Biochemist: The target is an acetyltransferase (GNAT) family protein from Methylobacillus.

Target sequence: MSPSAASWRLMQPGDLPDVLRIAAQVHPDYPEHADVFIERQQLYSQGCWVRQHGTHLYGYLLSHPWLLGHPPALNTKLHTLPDKADSYYLHDIALLPAARGSGAASQIIAQLCSQALAENLTTLSLVAVNQSTDFWQRHAFQPANHLVPAGKLHSYSRDACYLVRTVTNTHRTMMKNMTD

Starting binder sequence: SSEARRFLEEMLRLLEENGNDEDNRWVRSLLEYFLEHIDEVEDPERYFRRLMQYLSYEFRDLAEPFWEYIEKFIV

This is the structural model for those sequences.
């Protein structure tokens, strides 16, 4: 007997209650109010994804075009997307414990590259907190705190790190290699 | 309109009457978003129930005046 495979799909309005619940469970130290999630969906729905298995959600992803070196503060609305974005920004990813080890996180980079290419962007960027820096560095992200004004990351944590990498065109091959 | 829509509208009215608008701005945005989409989702009862579960967890400390009304949907 084979259960339905878990997969990433575009977030829809009906997913919002489950997304908010997952955020509260996974990110208790990095709270964001519901209007942040609502706004991200309204501004750039093609960068908002959920991890589904059967009828249940096990994760979400928020990403959008943005300005390199200028990460948004935590719990802050963007109000608009920039006219001349120069990076594709991963705002948030959350996975419930039951989804860990399922390949969900390894698939994210290919998803981000695909969206960045659709926007003609060549750089991915994110803020890594706590112990996630090593994961992202294994996926070719590199520290770039020098691009960010001092104090900008304090809404996240004092040891937050700004990371960047180059967008690649070989999404399928890159996804296979991420399991290495 | 559905019973869920009527209850959402009543919660917004109670929020206006009893809440500190600055502290509850995001709750207002959330309730308005649900009203906008509740007739578009495949399972409105599940959608509404998930909202009530979220509010009972996240809004409890800021929404004490509204608990009597919210309680009707958690049960």
């Amino acid at each position: 007997m084979s259960p339905s495979a878990a997969s990433w799909r575009l977030m829809q309005p009906g997913d919002l209650p489950d997304v908010l619940r997952i955020a509260a469970q996974v990110h208790p130290d990095y709270p964001e109010h519901a209007d942040v999630f609502i706004e991200r969906q309204q501004l750039y729905s093609q960068g908002c994804w959920v991890r589904q298995h059967g009828t249940h959600l096990y994760g979400y992803l928020l990403s959008h075009p943005w300005l390199l070196g200028h990460p948004p503060a935590l719990n802050t609305k963007l109000h608009t997307l920039p006219d001349k974005a120069d990076s594709y920004y991963l705002h948030d990813i959350a996975l419930l414990p039951a989804a860990r080890g399922s390949g969900a996180a390894s698939q994210i980079i290919a998803q981000l590259c695909s969206q960045a290419l659709a926007e003609n962007l060549t750089t991915l960027s994110l803020v890594a907190v706590n112990q996630s820096t090593d994961f992202w560095q294994r996926h070719a992200f590199q520290p770039a705190n020098h691009l960010v004004p001092a104090g900008k990351l304090h809404s996240y944590s004092r040891d937050a790190c700004y990371l960047v990498r180059t967008v690649t065109n070989t999404h399928r091959t890159m996804m296979k290699n991420m399991t290495d | 309109s559905s019973e869920a829509r009527r209850f959402l509208e009543e919660m917004l009215r109670l929020l206006e009457e009893n809440g500190n608008d600055e502290d509850n701005r995001w709750v207002r945005s959330l309730l308005e978003y649900f009203l906008e989409h509740i007739d578009e989702v495949e399972d409105p009862e599940r959608y509404f129930r998930r909202l009530m579960q979220y509010l009972s967890y996240e809004f409890r400390d800021l929404a004490e005046p509204f608990w009597e009304y919210i309680e009707k949907f958690i049960v």

Structural biologist: Every structure and binding outcome here is a computed prediction, not a measurement.

Biochemist: The first step edits the binder from W to F at position 26 and R to V at 46. Is its predicted affinity intact?

Structural biologist: No, it drops sharply. In the baseline, W26 in helix 2 lies against the target's H33, A34 and D35, while R46 in helix 3 forms a salt bridge with target D18. The variant has no reliable placement. A smaller ring and a lost charge could both contribute.

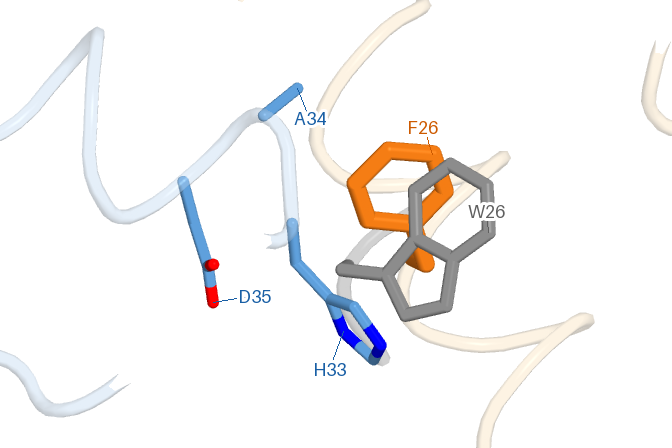
W to F at position 26 beside target H33, A34 and D35, with the old side chain gray, the new one orange and target residues blue. These views use one predicted model apiece and draw its polar contacts as dashes; the discussion ignores those that don't recur across predictions.

Biochemist: With W to F at 26, L to F at 30 and Y to D at 57, is binding modelled as more or less avid?

Structural biologist: Much less avid. Binder L30 nestles against target L20 and A34, whereas Y57 only grazes target A24. No clear pose emerges. Phenylalanine may crowd position 30, but W26 is lost too, so the cause stays open.

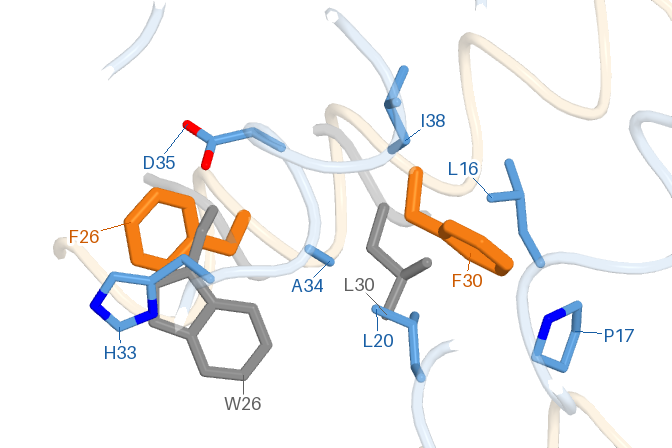
L to F at 30 and W to F at 26, near target L16, L20, H33 and A34.

Biochemist: Would S to D at 29, F to L at 34 and H to P at 37 make a stronger or weaker candidate?

Structural biologist: Far weaker, the prediction suggests. Binder S29 brushes target D35 and I38, F34 meets target P17, and H37 meets target P13. The variant's position is uncertain. Aspartate could repel the target's D35, and proline could distort the end of helix 2.

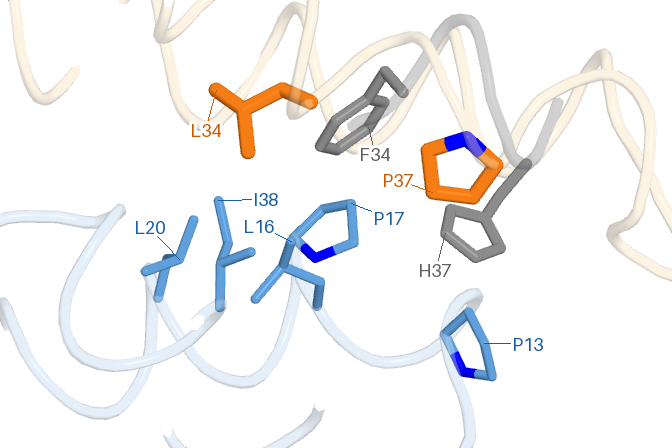
F to L at 34 and H to P at 37, near target P13, L16 and P17.

Biochemist: Does predicted affinity survive L to I at 30, H to R at 37 and E to A at 58?

Structural biologist: No, it falls steeply, with no trustworthy pose. Binder E58 hardly reaches target A24, so I suspect the edits facing target L20, A34 and P13. Isoleucine branches nearer the backbone than leucine and may fit differently.

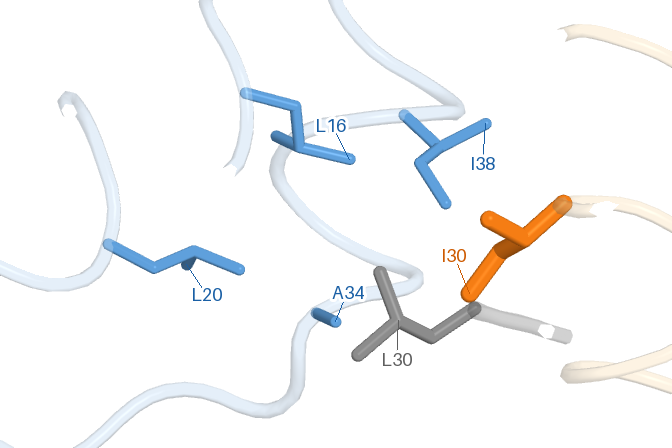
L to I at 30, among target L16, L20, A34 and I38.

Biochemist: How avidly should the binder hold on with S to R at 29, L to M at 30 and Y to N at 47?

Structural biologist: Far less avidly, by prediction. Binder Y47, in helix 3, covers target P13, G14 and P17 and hydrogen-bonds to the P13 backbone. Asparagine probably cannot span that surface, though the other edits may also explain why no pose is convincing.

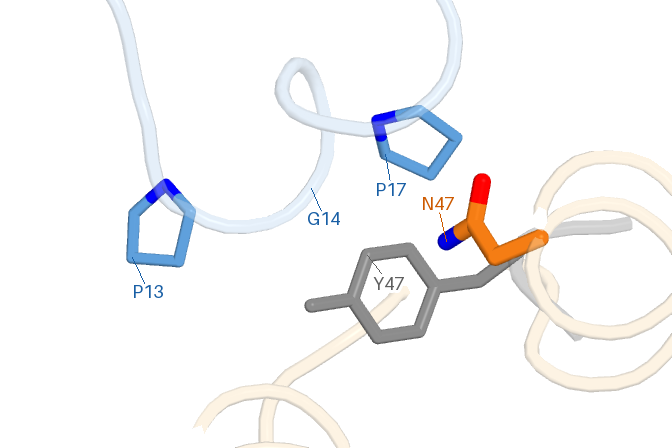
Y to N at 47 near target P13, G14 and P17, with the variant laid onto the baseline's pose.

Biochemist: Is the candidate stronger or weaker with W to Q at 26, Y to L at 54 and E to Y at 58?

Structural biologist: Weaker, as modelled. This removes the binder's tryptophan from target H33, A34 and D35, and its Y54 ring from target L20. The placement becomes unreliable, plausibly because smaller side chains cover those patches less well.

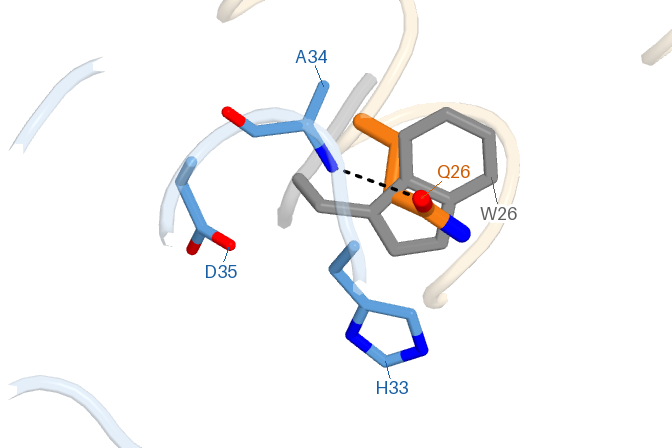
W to Q at 26, beside target H33, A34 and D35.

Biochemist: Do Y to N at 47 and E to R at 58 preserve the expected affinity?

Structural biologist: No, it drops a long way, and again the binder has no clear position. Since its E58 is peripheral, losing the tyrosine over target P13, G14 and P17 is the likelier cause, although that edit is not isolated.

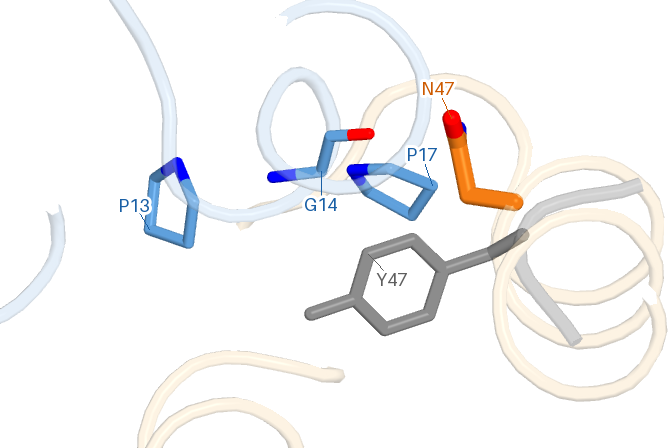
Y to N at 47, facing target P13, G14 and P17.

Biochemist: With only S to A at 29, is predicted binding more or less avid?

Structural biologist: More avid, so this becomes the baseline. Binder A29 just skims target D35 and I38, as the serine does, so the contacts don't explain the gain. Alanine favors helices and may steady helix 2.

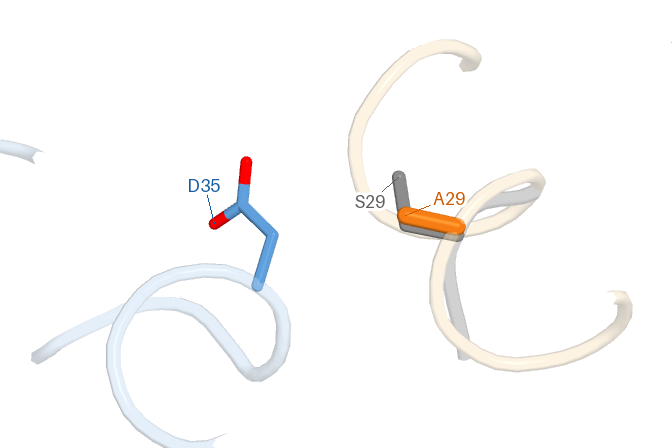
S to A at 29, beside target D35.

Biochemist: On that baseline, would E to K at 36 and Y to K at 54 strengthen or weaken the candidate?

Structural biologist: Weaken it greatly, in the prediction. Binder E36 scarcely meets target Q42, but Y54 rests on target L20. The variant has no dependable pose. A charged lysine may suit that greasy spot poorly, especially with target R21 nearby.

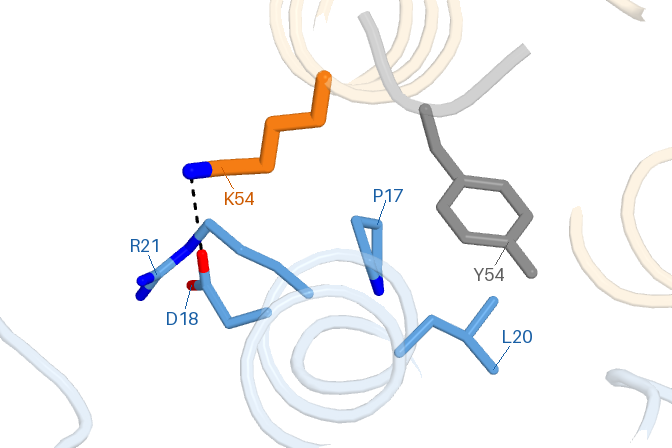
Y to K at 54, near target P17, D18, L20 and R21.

Biochemist: Does computed affinity hold with A back to S at 29, Y to R at 33 and F to Y at 34?

Structural biologist: No, it plunges, leaving the pose in doubt. Binder Y33 sits against target P13, L16 and I38, a nonpolar patch where arginine's charge is probably unwelcome. The step also undoes the helpful alanine and adds a hydroxyl near target P17.

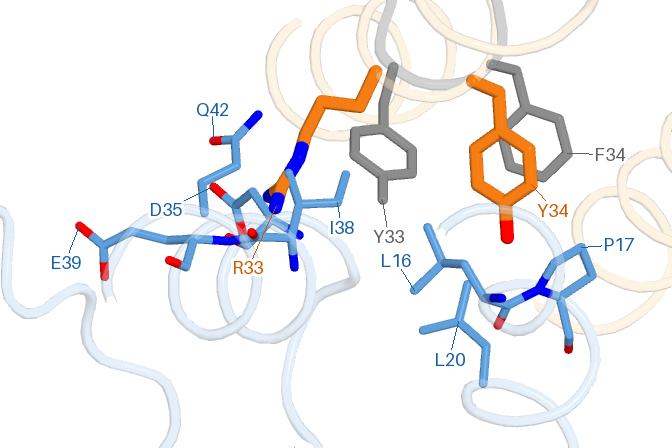
Y to R at 33 and F to Y at 34 near target L16, P17 and I38, with the variant laid onto the baseline's pose.

Biochemist: Is Y to V at 33, by itself, predicted to bind more or less avidly?

Structural biologist: Much less avidly. This single edit is enough to leave no credible pose. Valine is nonpolar but short, so I infer that the binder needs a large ring here to bridge target P13, L16 and I38.

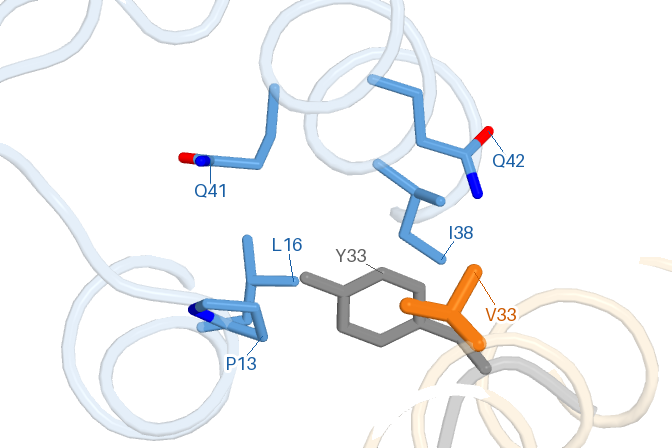
Y to V at 33, near target P13, L16 and I38.

Biochemist: Would R to S at 46 and Y to Q at 47 give a stronger or weaker candidate?

Structural biologist: A far weaker one is predicted, with no settled placement. In this baseline, binder R46 only brushes target D18 and T55, while Y47 lies on target G14 and P17. That again points toward losing the tyrosine, whose flat face suits glycine and proline.

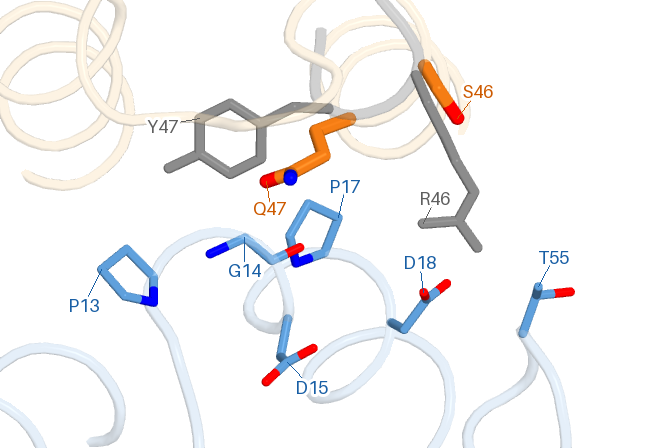
Y to Q at 47 and R to S at 46 near target G14, P17 and D18, with the variant laid onto the baseline's pose.

Biochemist: Is modelled affinity intact after L to W at 30, F to L at 34 and R to L at 46?

Structural biologist: No, it falls heavily. Binder L30 is up against target A34 here, F34 meets target P17, and R46 contributes little contact. The variant finds no clear pose. Tryptophan may be too bulky at 30, though the edits can't be separated.

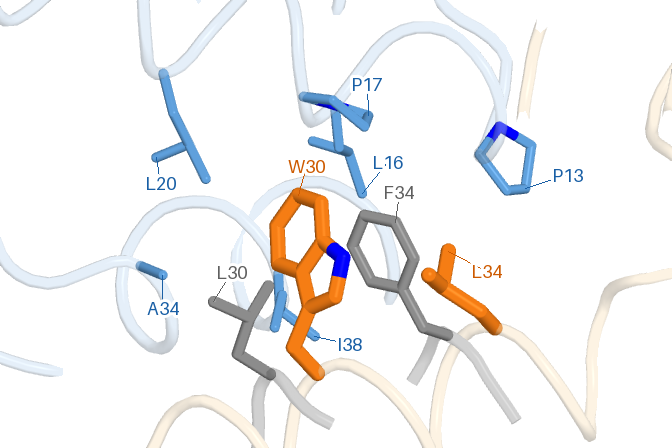
L to W at 30 and F to L at 34, near target L16, P17, L20 and A34.

Biochemist: With R to K at 50 and Y to V at 57, is the expected binding more or less avid?

Structural biologist: More avid, and both edits carry forward. Binder R50 touches target P17 and forms a salt bridge with D18, but sits close to the target's positive R21. K50 keeps both interactions, also packs against D18, and avoids that close approach. Reduced repulsion may help. Neither residue at 57 makes a lasting contact, though that edit could still contribute.

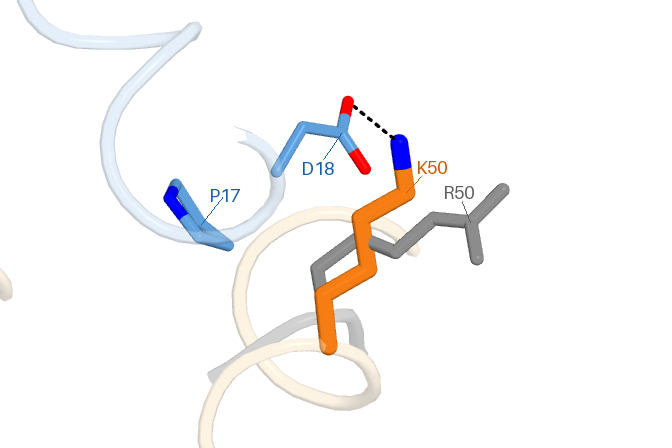
R to K at 50, beside target P17 and D18.

Biochemist: Would E to R at 22, F to A at 34 and H to N at 37 make a stronger or weaker candidate?

Structural biologist: Stronger, the prediction suggests, and all three are kept. Binder position 22, in a loop, has no stable target contact either way. Position 34 gives up target P17, while N37 meets target P13 as the histidine does. Binder L30 gains target L16, and Y47 loses its hydrogen bond to the P13 backbone. Removing the phenylalanine may let helix 2 settle differently, but no single edit can take the credit.

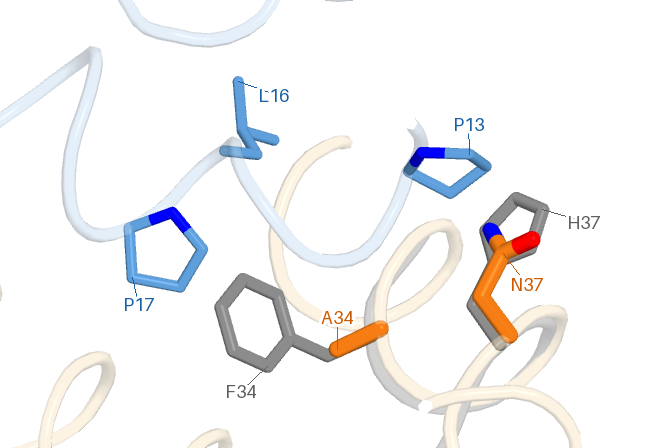
H to N at 37 and F to A at 34, near target P13, L16 and P17.

Biochemist: Which design is best overall?

Structural biologist: That one, with R22, A29, A34, N37, K50 and V57. It is predicted to bind far better than the start, with a confidently modelled interface.

Final binder sequence: SSEARRFLEEMLRLLEENGNDRDNRWVRALLEYALENIDEVEDPERYFRKLMQYLSVEFRDLAEPFWEYIEKFIV

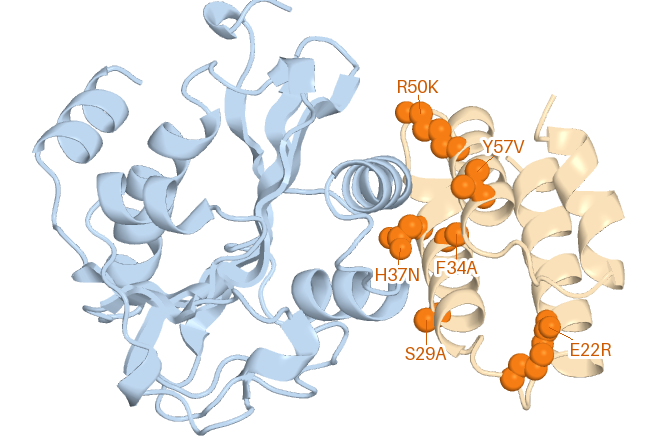
The final complex, with the target pale blue, the binder pale orange and side chains differing from the start as orange spheres.

Biochemist: So what does this target want from a binder?

Structural biologist: The predictions favor broad rings and nonpolar side chains from helices 2 and 3. Binder W26 covers target H33, A34 and D35; L30 fits against L16, L20 and A34; Y33 spans P13, L16 and I38; Y47 lies on G14 and P17; and Y54 meets L20. Only Y33 is shown to matter by a single edit, as the others change in combinations.

Around that core, they favor binder K50 paired with target D18, a compact N37 against target P13, and alanine at 29. Positions 34 and 57 need no ring, and Y47's hydrogen bond appears dispensable. They argue against shrinking the core rings or swapping them for charges, replacing L30, or putting proline at 37.